Q: The target is a type II toxin-antitoxin system RelE/ParE family toxin from Lacticaseibacillus.

Target sequence: MEIRFSSRKLARQLLDQSMRVRAFGWVRARRLAMRLDELTAAETLHEISRYPPVRLHILIGDRAGLCAVDVTANWRLVFAGANDYGVRTTDDAVTTKVLLIAVEDYH

Starting nanobody, numbered sequentially: QVQLQESGGGLVQSGGSLRLSCAASRNIYIPNIMGWYRQAPGNQRELVASIANDGITNYVDSVKGRFTISRDIAENTVYLQMNSLNPEDTAVYYCKGIKGGFGSIKGYWGKGTQVTVSS

Predicted structure:
């Protein structure tokens, strides 16, 4: 899938190995690199595992319509999905683009 | 336009070795992860091995201790040394890279190289 970033700061943190380690520590940085590789390898969001350690899920409440994958037990990568036309969707079978929003501690 | 070119596939007997190479036509990888994937008939494409810019590697459990991924950053090339091959390793092997910048990134794939392991 094509990946976009909600901010230049997030893009730098996720794409630059040294900035990723400084922002999140070595373990989370390694896991984030794996999540980026998986997201770029998949043709649609339907190919992303709903099982541990990835555990793709839809968020609720104030975050309704957003998705997350696990980074570690207490940290997640939050994003929005879009189709080929850039239209926001929660249908993972037609989600071919993702907008990365945050890496967050969600305790 | 970026192209990934795999080489080194072929037919080998069980217990044999092969070395796959993947060369990029230019320096196109975001300094993050490069990797090898494989797809057997009737199966989904699976990760085999990946290597980050800091040299940290990841392997699927079925190849640990048998396969070694490495890279030559100066030559824009990634390698997969495959030892102790068995018939379950038979697949098309694809090189993957990532292209883009801080605006967006996307995965890029080679055309694949066939590896066939006979008993």
């Amino acid at each position: 899938m094509e990946i976009r970033f909600s901010s230049r700061k997030l893009a730098r943190q996720l794409l630059d190995q040294s900035m990723r380690v400084r922002a999140f520590g070595w373990v989370r940085a390694r896991r984030l690199a794996m999540r980026l590789d998986e997201l770029t390898a998949a043709e649609t969001l339907h190919e992303i595992s709903r099982y541990p350690p990835v555990r793709l899920h839809i968020l609720i409440g104030d975050r309704a319509g957003l998705c997350a994958v696990d980074v570690t037990a207490n940290w997640r990568l939050v994003f929005a999905g879009a189709n080929d036309y850039g239209v926001r969707t929660t249908d993972d079978a037609v989600t071919t683009k993702v907008l990365l929003i945050a890496v967050e501690d969600y305790h | 336009q970026v192209q990934l070119q795999e080489s080194g596939g072929g037919l080998v007997q069980s217990g044999g070795s092969l070395r796959l190479s993947c060369a990029a036509s230019r320096n196109i990888y975001i300094p993050n992860i490069m990797g090898w994937y494989r797809q057997a008939p009737g199966n989904q494409r699976e990760l085999v091995a990946s290597i980050a810019n800091d040299g940290i590697t990841n392997y699927v459990d079925s190849v640990k201790g048998r396969f070694t991924i490495s890279r030559d950053i100066a030559e824009n090339t990634v390698y997969l040394q495959m030892n102790s091959l068995n018939p379950e390793d038979t697949a098309v092997y694809y090189c993957k890279g990532i292209k883009g910048g801080f605006g967006s990134i996307k995965g890029y794939w080679g055309k694949g190289t066939q590896v066939t392991v006979s008993s």

A: Every structure here is predicted, and every binding outcome is inferred from those structures rather than measured.

Q: What does Ser104Leu do in the binder's CDR3?

A: Predicted binding is greatly reduced, and the starting design remains the parent. Ser104 only grazes the target's strand from Glu2 to Phe5, yet the leucine variant has no reliable placement. Such light contacts don't explain the loss.

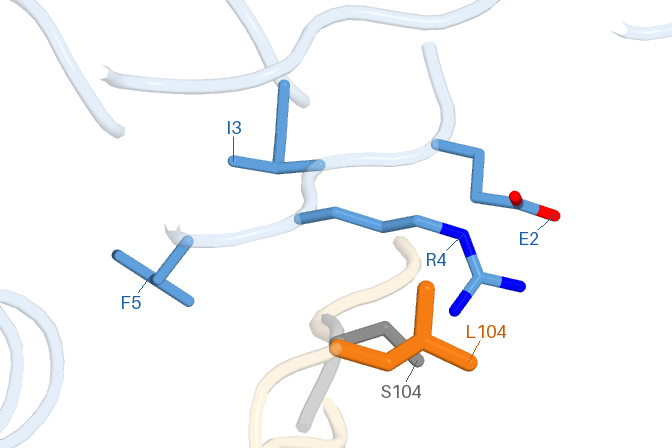
Ser104Leu beside target Glu2, Ile3, Arg4 and Phe5, with the old side chain gray, the new one orange and target residues blue. Here and below, any dashes link polar atoms that lie close in one sampled model; the text follows the consensus of the predictions, so the two can differ.

Q: And Ala52Leu, in CDR2?

A: Predicted affinity increases, making this the new parent. Alanine has no consistent contact, whereas leucine reaches the target's helical Arg30, probably using the nonpolar stem of that side chain. Binder Ile33 loses its contact with target Ala33, but the trade appears worthwhile.

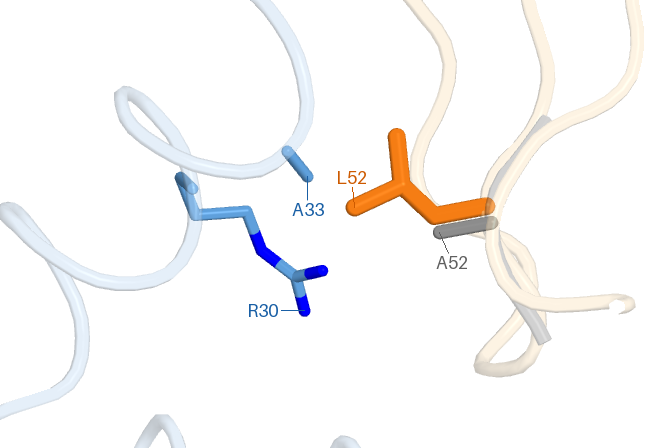
Ala52Leu with target Arg30 and Ala33.

Q: How do Phe102Ser, Ile105Leu and Lys106Arg fare together in CDR3?

A: The calculation strongly disfavors them. In the parent, Phe102 rests on target Ala11, Arg12 and Leu15. Ile105 makes a backbone hydrogen bond with target Ile3 and packs against Ile3, Phe5, Leu15 and Thr40, while Lys106 hardly engages. No dependable pose emerges. Disturbed hydrophobic packing is a plausible cause, but no single mutation can be blamed.

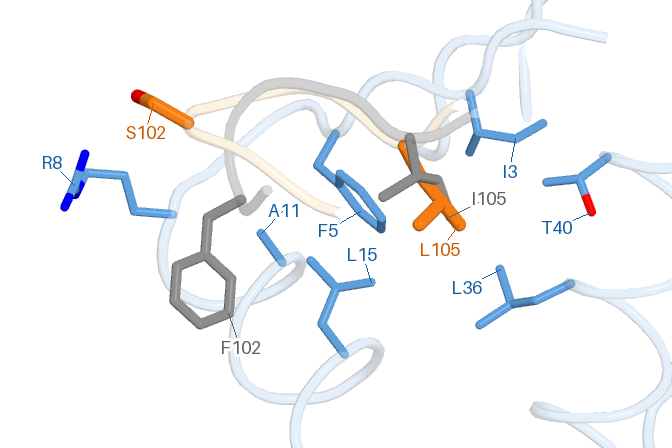
Ile105Leu and Phe102Ser near target Ile3, Phe5, Ala11, Leu15 and Thr40.

Q: What about Lys96Ile, at the base of CDR3?

A: Predicted affinity decreases sharply. Lysine forms a salt bridge with target Asp37, hydrogen bonds to Thr40 and lies against Thr40 and Ala41. Isoleucine can supply neither polar interaction, which may be why the complex becomes uncertain.

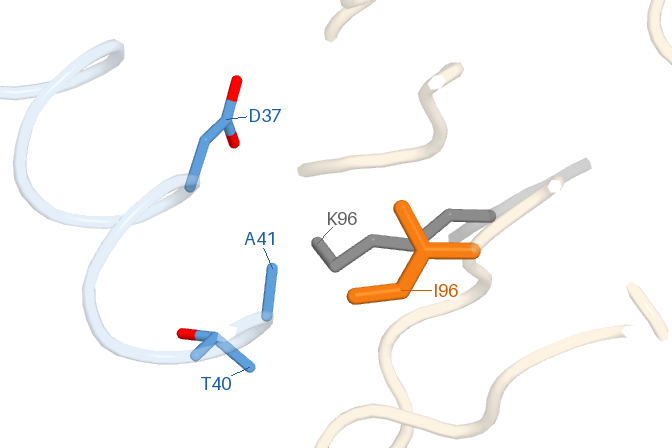
Lys96Ile with target Asp37, Thr40 and Ala41.

Q: Suppose CDR3 takes Ile98Leu, Phe102Leu and Ile105Gly.

A: That design is far inferior by the score, with no trustworthy pose. Ile98 normally touches target Thr40, and the other two cover the patch around Leu15. Glycine removes the whole side chain at 105 and loosens the backbone, making it a suspect, though the effects aren't separated.

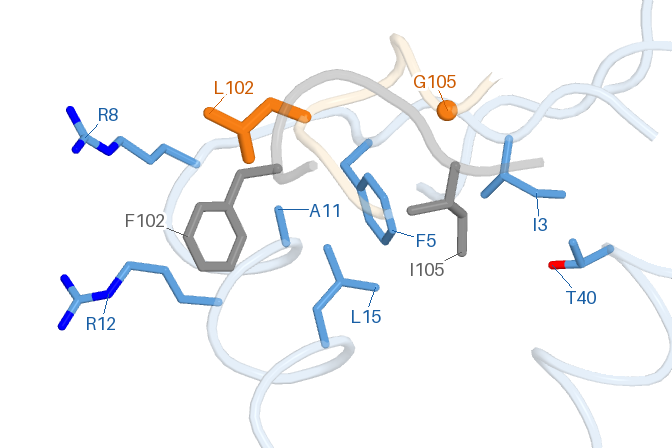
Phe102Leu and Ile105Gly near target Ile3, Phe5, Ala11, Arg12, Leu15 and Thr40.

Q: What happens with Lys96Arg?

A: Predicted binding is much reduced, and the binder cannot be placed with confidence. Arginine keeps the positive charge, but its broad, flat tip may not fit where lysine's compact amine meets target Asp37 and Thr40. Charge alone seems insufficient.

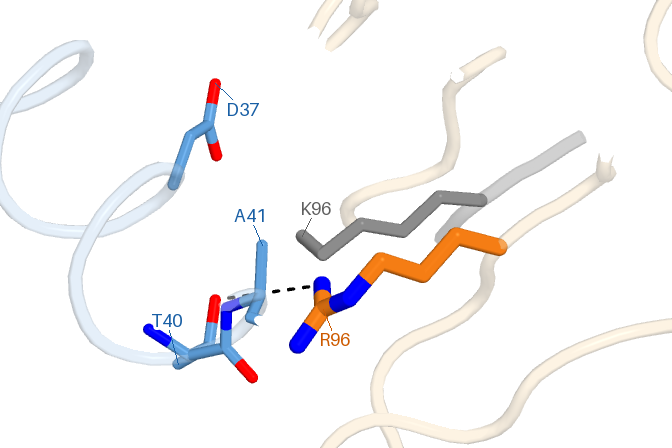
Lys96Arg with target Asp37, Thr40 and Ala41.

Q: And Phe102Trp on its own?

A: Predicted binding is essentially unchanged, so Phe102 stays. Tryptophan covers the same target residues, Ala11, Arg12 and Leu15. This helical surface apparently accepts a larger ring without rewarding it.

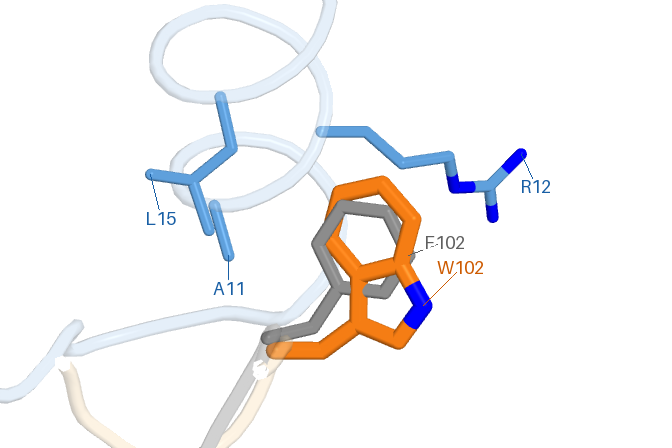
Phe102Trp against target Ala11, Arg12 and Leu15.

Q: Back in CDR2, what does Ile56Val do?

A: The score is about level, and the parent stands. Both side chains lean on target Arg30, so isoleucine's extra carbon seems dispensable. Binder Asn58 also picks up a contact with target Met34, without evident benefit.

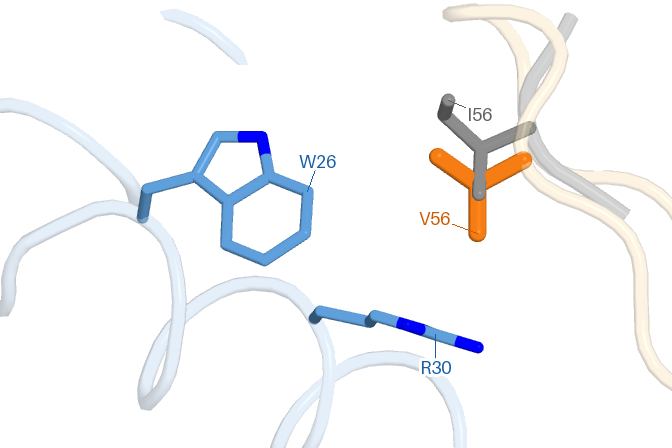
Ile56Val with target Trp26 and Arg30.

Q: How does the combination of Leu52Pro, Asn58Glu and Gly107Ala do?

A: It is heavily disfavored by the calculation, despite new contacts. Glu58 forms a salt bridge with target Arg30, and Ala107 in CDR3 meets Thr40. However, proline gives up leucine's packing on Arg30, and binder Asp54 loses its hydrogen bond to target Gln17. Proline may distort CDR2, although the mutations aren't tested individually. An added salt bridge is no guarantee of a better design.

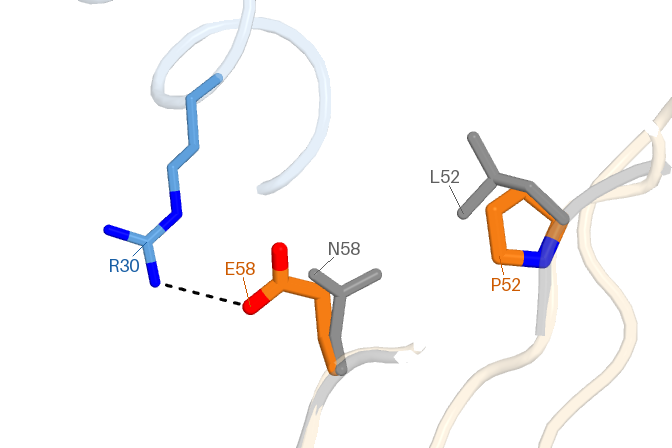
Asn58Glu and Leu52Pro near target Arg30, with the old binder laid onto the new pose.

Q: What about Ile56Tyr?

A: Predicted binding is improved, and this becomes the parent, carrying Leu52 and Tyr56. Tyrosine packs on target Arg30 as isoleucine does, but an aromatic face may suit arginine's flat, charged group better. Binder Asp54 lets go of target Gln17, while Asn58 gains Met34. That gain also appears with Val56, so it is unlikely to explain the improvement alone.

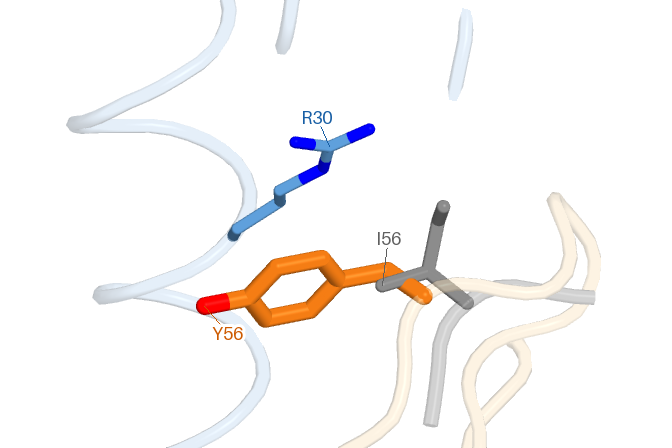
Ile56Tyr against target Arg30.

Q: What comes of Lys106Thr in CDR3?

A: Predicted affinity hardly moves, and the mutation is not kept. Lysine only brushes target Thr40, whereas threonine touches Glu2. The lysine's charge seems to contribute little.

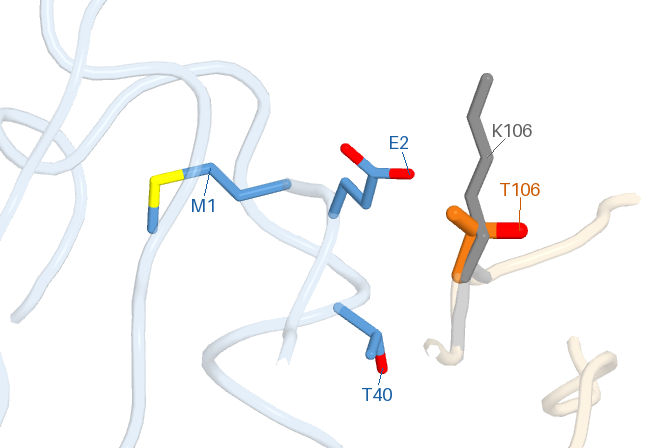
Lys106Thr with target Met1, Glu2 and Thr40.

Q: And Tyr56Phe with Phe102Leu and Gly103Leu?

A: The calculation favors neither this design nor the parent, which stays. Phe56 still packs on target Arg30, suggesting that the hydroxyl is optional. Leu102 holds target Ala11 and Arg12 but loses Leu15, and position 103 still only skims the strand. Effects could be cancelling, but leucine at 102 is tolerated in this company.

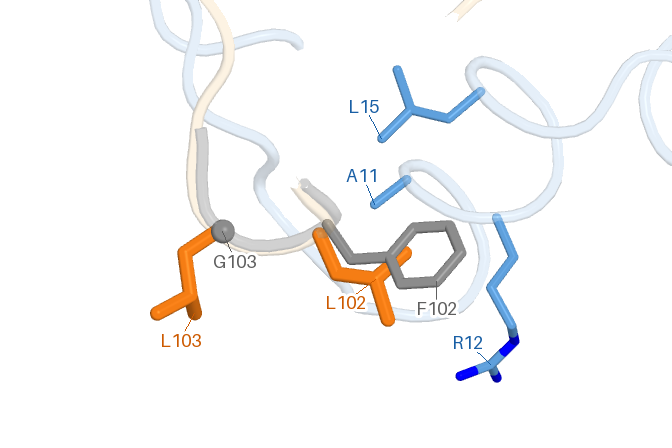
Phe102Leu and Gly103Leu near target Ala11, Arg12 and Leu15.

Q: How does Ser104Thr compare?

A: It is about equal by the score and is not carried forward. In this parent, serine touches target Glu2, and threonine adds Arg4. The extra contact along the strand brings no clear reward.

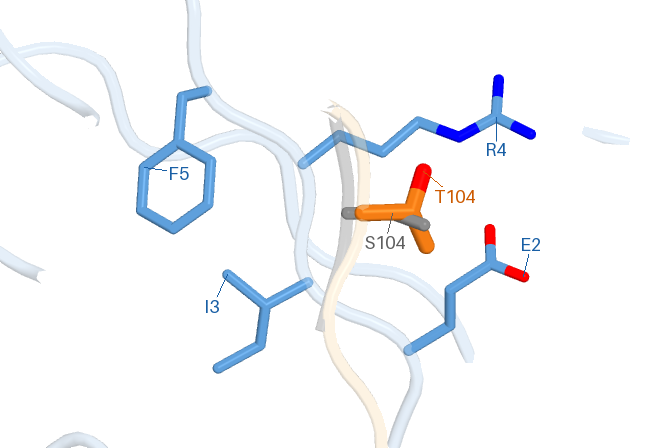
Ser104Thr beside target Glu2, Ile3, Arg4 and Phe5.

Q: What does Ile105Thr do?

A: Predicted affinity decreases steeply, and no convincing pose remains. Threonine is branched like isoleucine, but smaller and polar. It probably fills the mostly nonpolar space among target Ile3, Phe5, Leu15 and Thr40 poorly, which could also unsettle the backbone hydrogen bond to Ile3.

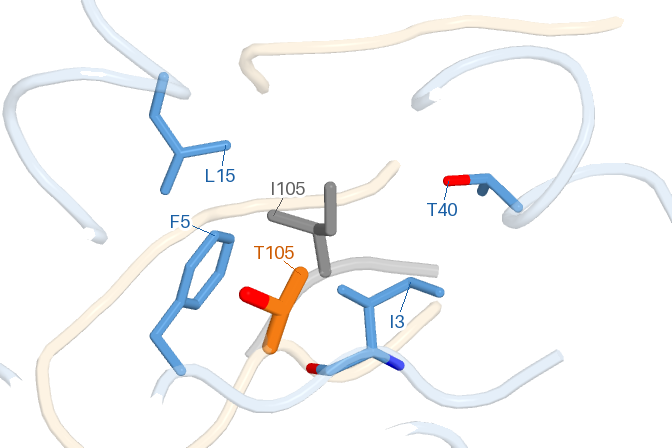
Ile105Thr with target Ile3, Phe5, Leu15 and Thr40.

Q: And Ile105Gln?

A: This is also far inferior by the score, again with uncertain placement. Glutamine has more reach, but would bring a polar amide to the same hydrophobic site. The two single mutations suggest that this site needs a well-fitted nonpolar side chain.

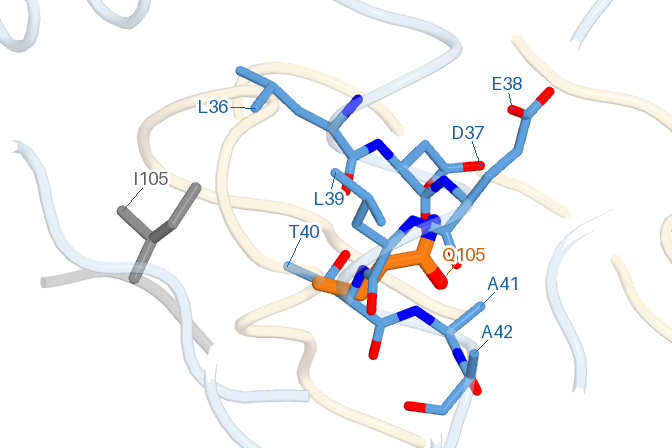
Ile105Gln near target Leu36 to Ala42, with the variant laid onto the earlier design's pose.

Q: What is the effect of Asn58His in CDR2?

A: Predicted binding is about the same, so Asn58 remains. Histidine lies against target Met34 just as asparagine does. Binder Pro31 loses contact with target Leu36, at no apparent net cost.

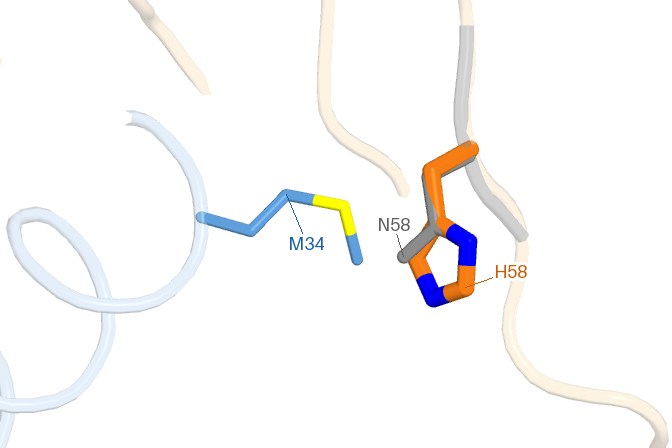
Asn58His against target Met34.

Q: What about Ile33Lys, in CDR1?

A: The calculation disfavors it by a wide margin and finds no reliable arrangement. Isoleucine packs against target Met34 and Asp37. Lysine might seem a natural partner for that aspartate, but binder Lys96 already pairs with it. Losing compact packing and crowding in another positive charge are plausible costs.

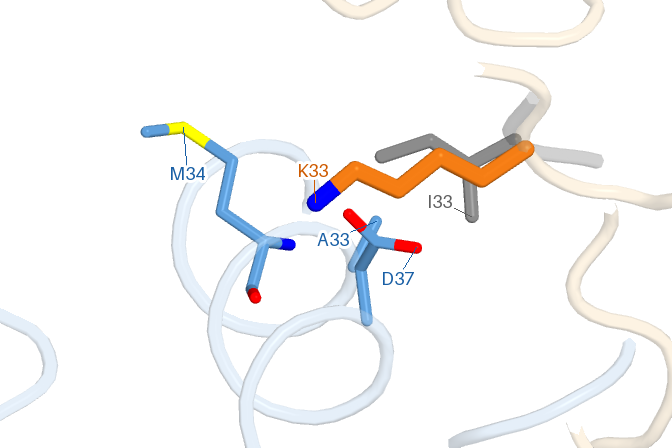
Ile33Lys near target Ala33, Met34 and Asp37, with the variant laid onto the earlier design's pose.

Q: How does Ser104Lys fare?

A: Predicted affinity is roughly unchanged, and serine is retained. Lysine turns the contact with target Glu2 into a salt bridge, but also sits against the positive Arg4, so attraction and repulsion may offset each other. Since this long side chain is tolerated, size alone is unlikely to explain the Ser104Leu result, though that involves an earlier parent.

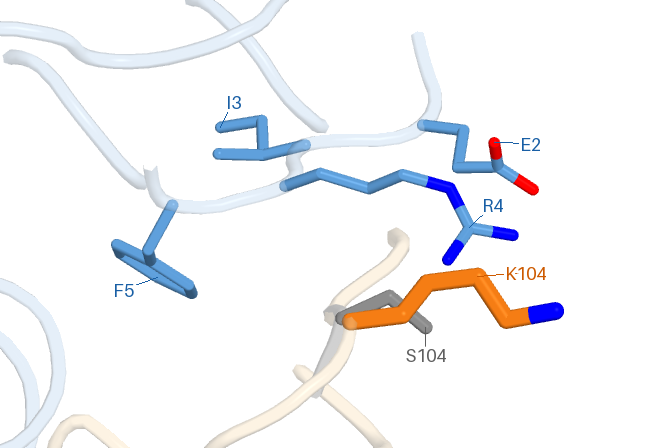
Ser104Lys beside target Glu2, Ile3, Arg4 and Phe5.

Q: And Asn32Ile in CDR1, with Gly103Glu and Lys106Arg in CDR3?

A: The design is superior by the score, and all three are kept. Position 32 trades a hydrogen bond to target Gln17 for hydrophobic packing on Leu15 and Ala33, while binder Asn53 and the Asp54 backbone take up hydrogen bonds to Gln17. Arg106 forms a salt bridge with target Glu2, and Glu103 has only a glancing contact with the strand. Binder Ile98 replaces Pro31 as a contact for target Leu36. Both the packing and the salt bridge could help, but their shares are unknown.

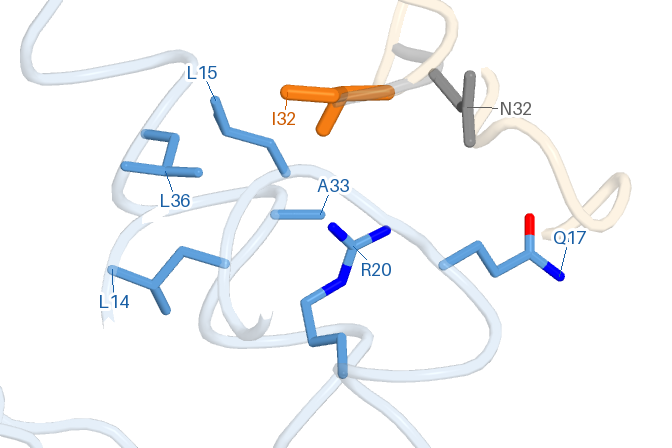
Asn32Ile with target Leu15, Gln17, Arg20, Ala33 and Leu36.

Q: Which design is best overall?

A: That last one, carrying Asn32Ile, Ala52Leu, Ile56Tyr, Gly103Glu and Lys106Arg. Its predicted binding is greatly improved over the start, and its interface is modelled with confidence.

Final sequence: QVQLQESGGGLVQSGGSLRLSCAASRNIYIPIIMGWYRQAPGNQRELVASILNDGYTNYVDSVKGRFTISRDIAENTVYLQMNSLNPEDTAVYYCKGIKGGFESIRGYWGKGTQVTVSS

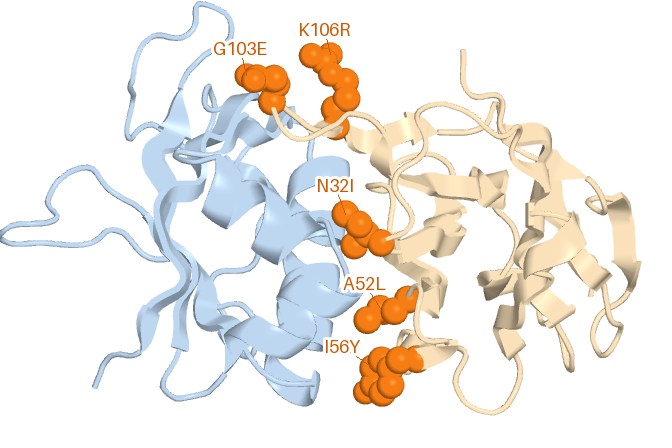
The final complex, with the target pale blue, the binder pale orange and side chains that differ from the start as orange spheres.

Q: What does this target want from a binder?

A: The predictions favor keeping three anchors: Ile105 in the hydrophobic site by target Ile3, Phe5 and Leu15, with its backbone bonded to Ile3; Lys96 at target Asp37 and Thr40; and Ile33 against target Met34 and Asp37. Framework Tyr37 and Trp109 accompany them at target Asp37 and Ala41, though neither is varied.

Around target Arg30, the calculation favors leucine at binder position 52 and an aromatic ring at 56. A sizeable hydrophobic residue suits 102, while Ile32 near target Leu15 and Arg106 near Glu2 are supported as part of a group with Glu103. Positions 58, 104 and 106 allow some variation.

The predictions argue against polar residues at 105, replacing Lys96 even with arginine, lysine at 33 and leucine at 104, and they warrant caution with proline at 52. They favor preserving well-fitted packing over adding a charge simply because an opposite one lies nearby.